User: Which surface does the binder cover on this target, a cytoplasmic protein from Eubacteriales?

Target: MKKILFYGMTGEKSCFQHVLLNAAQLHEAGHEIRVIFEGASVKLVPLLESEKNPVYMKVKEAGLIAGICLACSKVLEVYEACAATGLPMLSDMSGHAGMKPFIAQGFDVISM

Starting binder: SSEMEEARRALREAAARYGDIMEGMADFLADMIEEAEPSDELHREMRRAFEGAESEEELMRAMKRFARELNRRIEERRRQ

Predicted complex (target, then binder):
């Protein structure tokens, strides 16, 4: 069993879909998985929610999404939509979502 | 360019007055400025707006306005 944090940076929806697909597949294989929406990817959250994207909903309902970067969501004007999801709004690294708590828990980090 | 670096510096200095969240927003916007490669005229406009902001609310509005413009440029470049 591995502990993997997907630190999602890409704002490209098709690319981020692969982040979600990997998160779901590895979770089903018995690995401990977390996903963070960082950078431009925060704009994808309201899109994935509104379309009820099947892989996103699977990942979210499995409890794998650790949170969404607060600072990025405010700059890109999606803060209210992101907060409305109920997912944590993370700001522990100077307003951004940091890797430090996950490194302390033994997670390997994959940034995409 | 020196105009880019002055705009980014003005942004970070202005944000530092208002704490970690504003600094985080400024960091992200500063990266957008570099990625978008806007004109020196826009660099100067941004610098003046950041230097001239007299409140957190005013700075936030300026940051959001320029983020929209810069994001539009970044997206246009990706489609080409």
């Amino acid at each position: 069993m591995k502990k993997i944090l997907f630190y999602g940076m890409t704002g490209e929806k098709s690319c981020f879909q692969h982040v979600l697909l990997n998160a779901a597949q590895l979770h089903e294989a018995g690995h401990e998985i977390r996903v963070i929406f960082e950078g431009a990817s925060v704009k994808l959250v309201p899109l994935l929610e509104s379309e009820k994207n099947p892989v996103y909903m699977k990942v979210k309902e499995a409890g794998l999404i650790a949170g969404i970067c607060l600072a990025c969501s405010k700059v890109l004007e999606v803060y209210e939509a992101c907060a409305a999801t109920g997912l944590p709004m993370l700001s522990d690294m100077s307003g951004h979502a940091g890797m430090k708590p996950f490194i302390a828990q033994g997670f390997d980090v994959i940034s995409m | 360019s020196s105009e880019m670096e002055e705009a980014r510096r003005a942004l970070r200095e202005a944000a530092a007055r208002y704490g970690d969240i504003m600094e985080g927003m400024a960091d992200f916007l500063a990266d957008m400025i570099e990625e978008a490669e806007p004109s020196d005229e826009l660099h100067r406009e941004m610098r003046r707006a950041f230097e001239g902001a007299e409140s957190e609310e005013e700075l936030m509005r300026a940051m959001k306005r320029f983020a929209r413009e810069l994001n539009r440029r970044i997206e246009e470049r990706r489609r080409q």

Expert: It covers a largely nonpolar helical patch, the target's L70, A71, C72, V75 and L76, bordered by the S94 to H96 loop and the charged E12, K43, K74 and E77. The binder's helix 2 lies across the patch, while helix 4 reaches the charged rim. All structures here are computed, so every effect on binding is a prediction, not a measurement.

User: What does G24V+K64R do to the binder?

Expert: The pair is predicted to be harmful. The binder's G24, in helix 2, hydrogen-bonds through its backbone to the target's S94 and H96, and K64, in helix 4, rests against the target's E77. The mutant cannot be placed reliably. Valine may crowd the loop that glycine lets the helix approach, but the two effects cannot be separated.

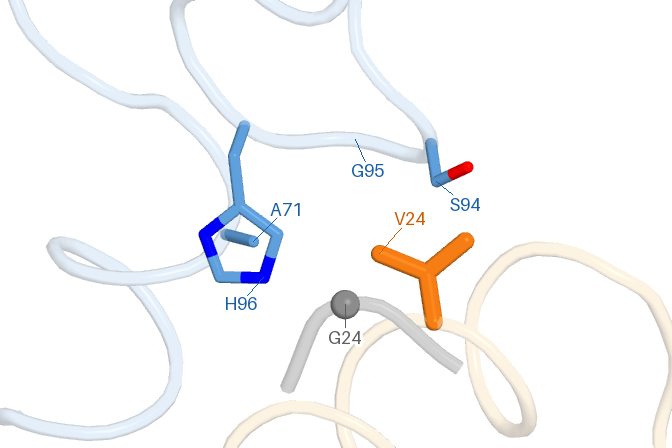
G24V near the target's S94, G95 and H96, with the old side chain gray, the new one orange and target residues blue. Throughout, dashed lines are the polar contacts of just the one model drawn; the text goes by what most predictions agree on, which may be fewer bonds.

User: And K64Q alone?

Expert: This edit is predicted to be very helpful. Lysine only leans on the target's E77, whereas glutamine also touches V75 and hydrogen-bonds to the backbone of K74. That bond probably anchors helix 4, outweighing a lost salt bridge between the binder's E75 and the target's K43. The mutant becomes the best design so far.

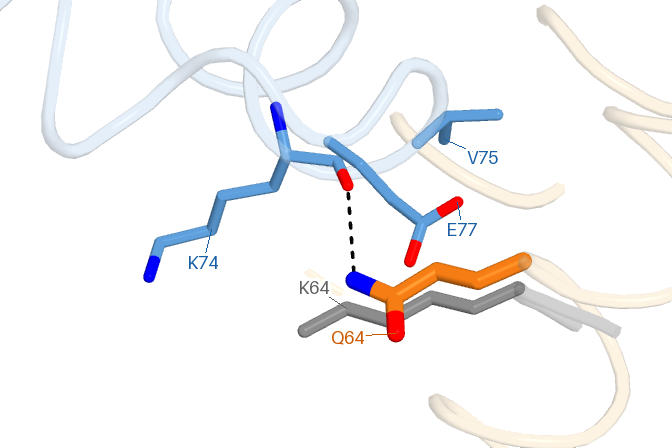
K64Q with the target's K74, V75 and E77.

User: What about I21W?

Expert: A very harmful change, by prediction. The binder's I21, in helix 2, sits against the target's L70, and with tryptophan no dependable binding arrangement emerges. The large ring may not fit where a compact branched chain does.

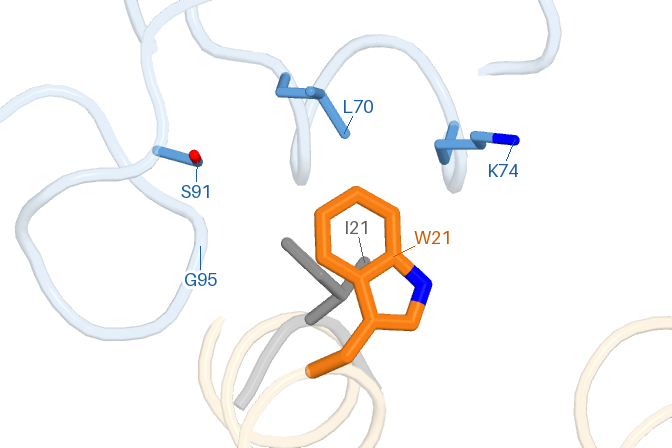
I21W near the target's L70, K74 and G95.

User: How does M60I fare?

Expert: It is predicted to be helpful and joins K64Q in the best design so far. Neither side chain at this helix 4 position keeps a steady hold on the target, and the binder's D20 loses its packing against the target's S94. The contacts do not explain the gain.

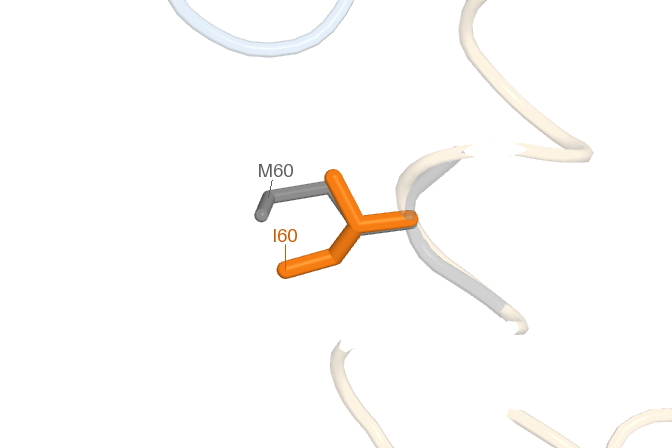
M60I, with no target residue close enough to be drawn.

User: What happens with F28L?

Expert: The prediction is that it is very harmful. From helix 2, the binder's F28 nestles among the target's G39, C72, V75 and L76. Leucine keeps the last three but loses G39, which suggests that being nonpolar is not enough and the ring's reach matters.

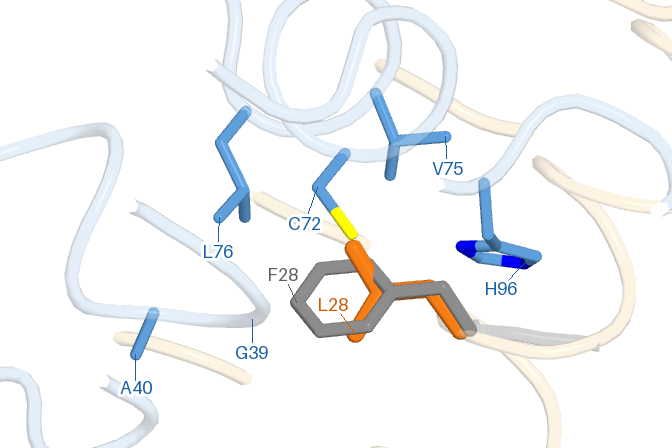
F28L among the target's G39, C72, V75 and L76.

User: And its neighbor, with L29Y?

Expert: That is also predicted to be very harmful. The binder's L29 only grazes the target's V75, yet tyrosine leaves the complex uncertain. So light a contact explains little, though a ring might disturb how the binder's helices fit together.

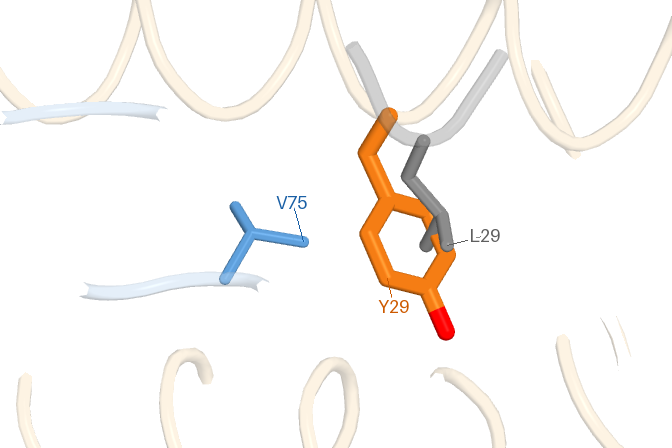
L29Y beside the target's V75.

User: What does Q64K do at this point?

Expert: Restoring lysine is predicted to be very harmful. It still meets the target's E77 but gives up V75 and the hydrogen bond to the K74 backbone. Glutamine's advantage therefore holds with M60I present.

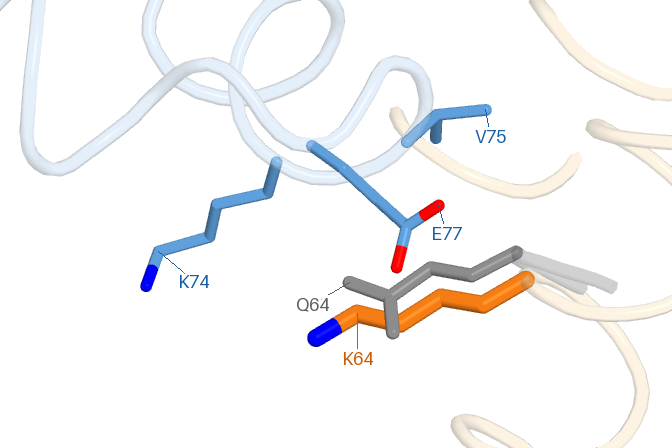
Q64K with the target's K74, V75 and E77.

User: How about F28Y+R68Q?

Expert: Together they are predicted to be very harmful. The binder's F28 fills the nonpolar site between the target's G39 and L76, and R68, in helix 4, forms a salt bridge with the target's E77. The mutant has no trustworthy placement. Burying a hydroxyl, removing the charge, or both could be responsible.

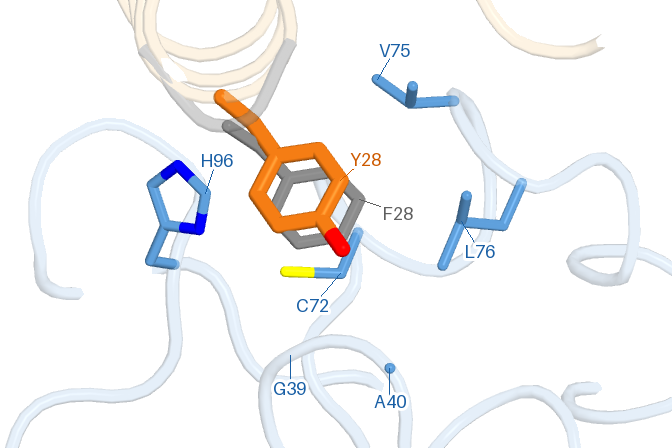
F28Y among the target's G39, C72, V75 and L76.

User: What is the outcome of M25A+R78Y?

Expert: Harmful, the prediction says. In helix 2, the binder's M25 lies across the target's A71, K74 and V75, while alanine merely brushes A71 and V75. In helix 4, tyrosine loses R78's salt bridge with the target's E12. The binder's M63 gains contact with V75, but its M32 loses L76. Thinner packing is a plausible cause, though neither edit is isolated.

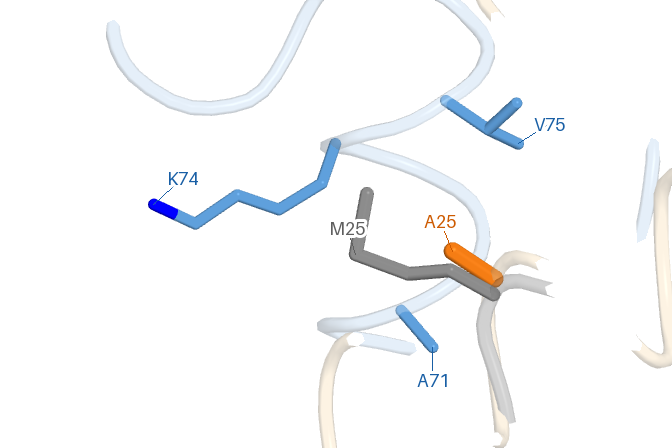
M25A facing the target's A71, K74 and V75.

User: What if only R78N is made?

Expert: It is predicted to be harmless, with no real gain, so arginine stays. Asparagine hardly reaches the target's E12, and the salt bridge disappears. That bridge seems to contribute little, which hints that M25A carries the cost in the previous pair.

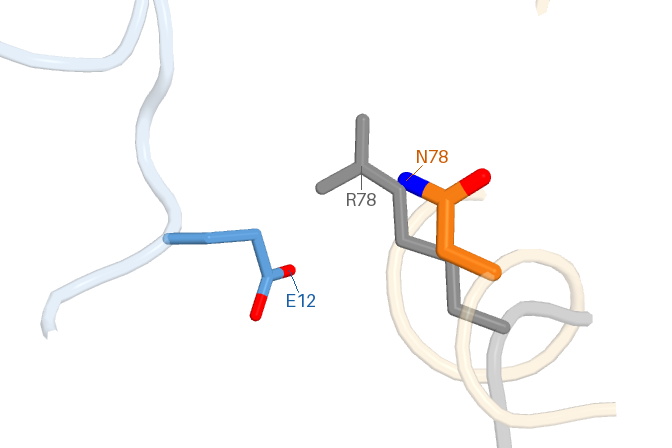
R78N near the target's E12.

User: And D20R+I21W?

Expert: This combination is predicted to be very harmful. The binder's D20, in helix 2, skims the target's S94 and G95, and I21 touches L70. The mutant finds no convincing position. Since I21W does the same alone, little can be learned about D20R.

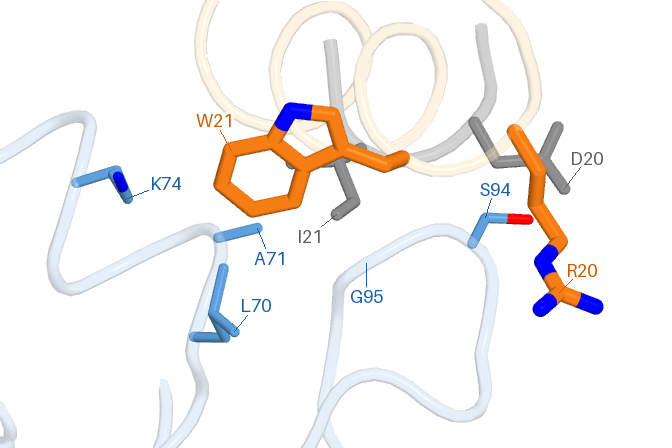
I21W and D20R near the target's L70, K74, S94 and G95.

User: What does A67M do?

Expert: Methionine here is predicted to be very harmful. The binder's A67, in helix 4, lightly touches the target's V75, and the mutant's placement is unresolved. A light contact need not mean spare room, and the longer chain may push the surfaces apart.

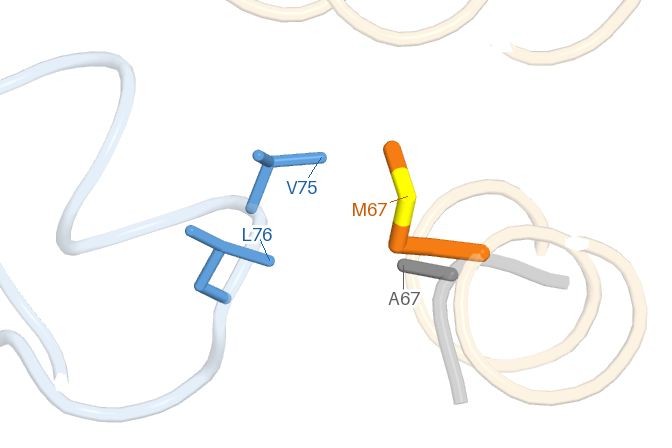
A67M beside the target's V75 and L76.

User: How does I21R+L29W come out?

Expert: Very harmful is the prediction. The binder's I21 contacts the target's L70 and its L29 brushes V75, but with both replaced the complex cannot be modeled with confidence. Both positions already fare poorly with larger residues, so either edit could be the cause.

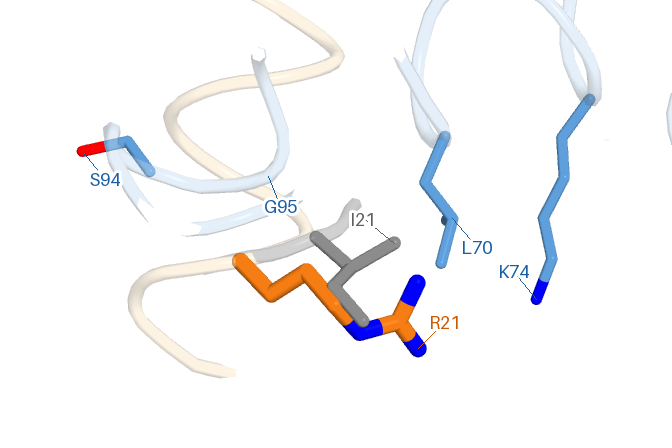
I21R near the target's L70, K74, S94 and G95.

User: What about A53V+N71E?

Expert: The pair is predicted to be helpful, and both edits enter the best design so far. The binder's N71, in helix 4, only just meets the target's K43, whereas glutamate forms a salt bridge with it and lies against L76. Position 53, in a binder loop, has no lasting target contact before or after. The charge pairing is the likelier explanation, but neither edit is tested alone.

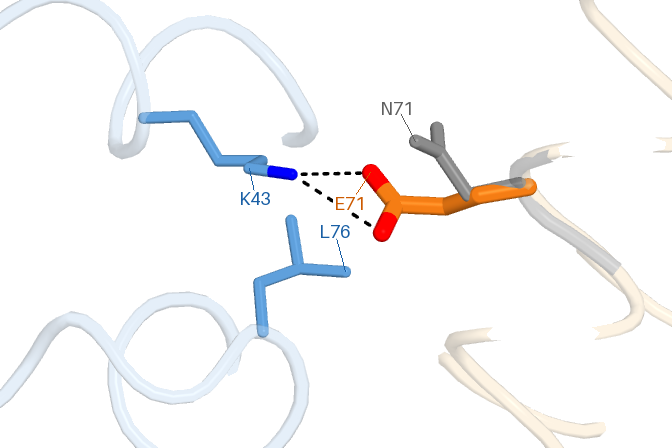
N71E with the target's K43 and L76.

User: Does D27N change anything?

Expert: It is predicted to be harmless, essentially a tie, and is not kept. Neither aspartate nor asparagine at this helix 2 position engages the target consistently, so the charge appears unimportant.

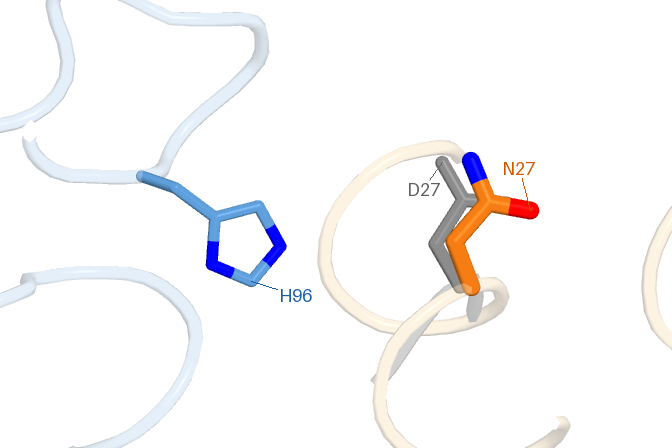
D27N near the target's H96.

User: And M25D?

Expert: Aspartate there is predicted to be very harmful. The binder's methionine covers the target's A71, K74 and V75, and the mutant has no reliable fit. A short, charged side chain probably loses that packing and is costly to bury, even near a lysine.

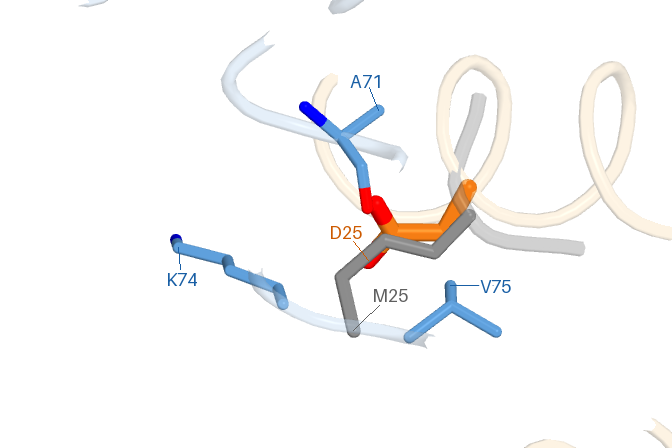
M25D facing the target's A71, K74 and V75.

User: What does R78K do?

Expert: The swap is predicted to be harmless but no better, and arginine remains. Lysine preserves the salt bridge with the target's E12. As asparagine does about as well without it, this position looks tolerant.

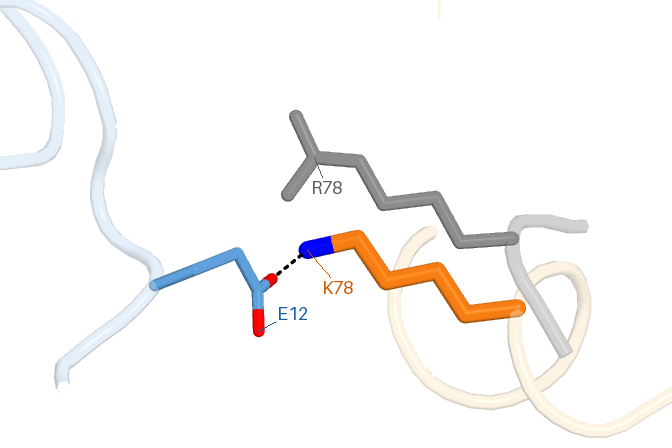
R78K with the target's E12.

User: How about Q64E?

Expert: It is predicted to be very harmful. The binder's Q64 hydrogen-bonds to the target's K74 backbone and rests against E77, and glutamate leaves no credible arrangement. Although similar in shape, it cannot donate a hydrogen bond to a backbone carbonyl, and its charge may repel E77.

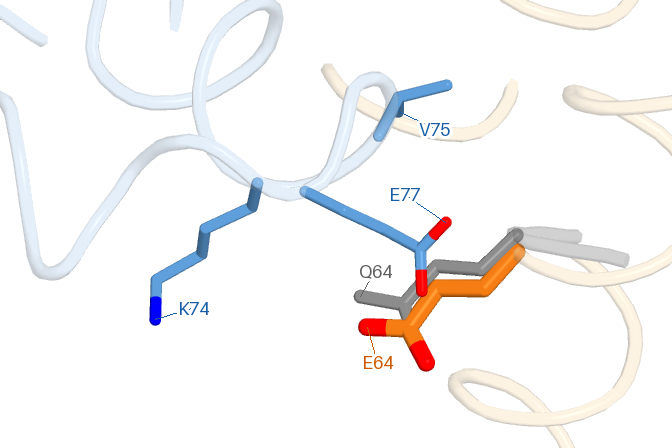
Q64E with the target's K74, V75 and E77.

User: Which design is best overall?

Expert: The one carrying A53V+M60I+K64Q+N71E. It is predicted to bind far better than the start, with a confidently modeled interface.

Final binder: SSEMEEARRALREAAARYGDIMEGMADFLADMIEEAEPSDELHREMRRAFEGVESEEELIRAMQRFARELERRIEERRRQ

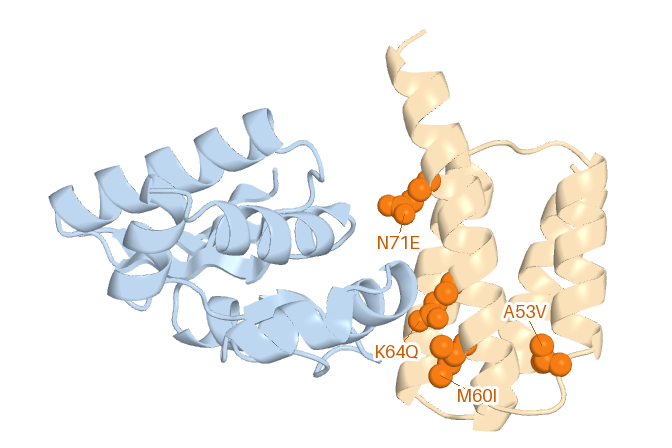
The whole final complex, with the target pale blue, the binder pale orange and side chains that differ from the start as orange spheres.

User: So what does this target want from a binder?

Expert: The predictions favor a closely fitted nonpolar face on the binder's helix 2. That means a compact I21 against the target's L70, a long M25 across A71, K74 and V75, and the ring of F28 reaching G39 amid C72, V75 and L76. The binder's M32 adds contact with L76, and its G24 sits close to the target's H96, though glycine's importance is not isolated.

On helix 4, they favor a neutral glutamine at 64 for bonding to the target's K74 backbone. The binder's R68 and E71 complement the target's E77 and K43, although the evidence for each comes from paired edits. Isoleucine at 60 is favored for reasons the contacts do not reveal, while binder positions 27 and 78 tolerate the single changes tried.

The predictions argue against bulkier residues at binder positions 21, 29 and 67, leucine at 28, a short or acidic side chain at 25, and lysine or glutamate at 64.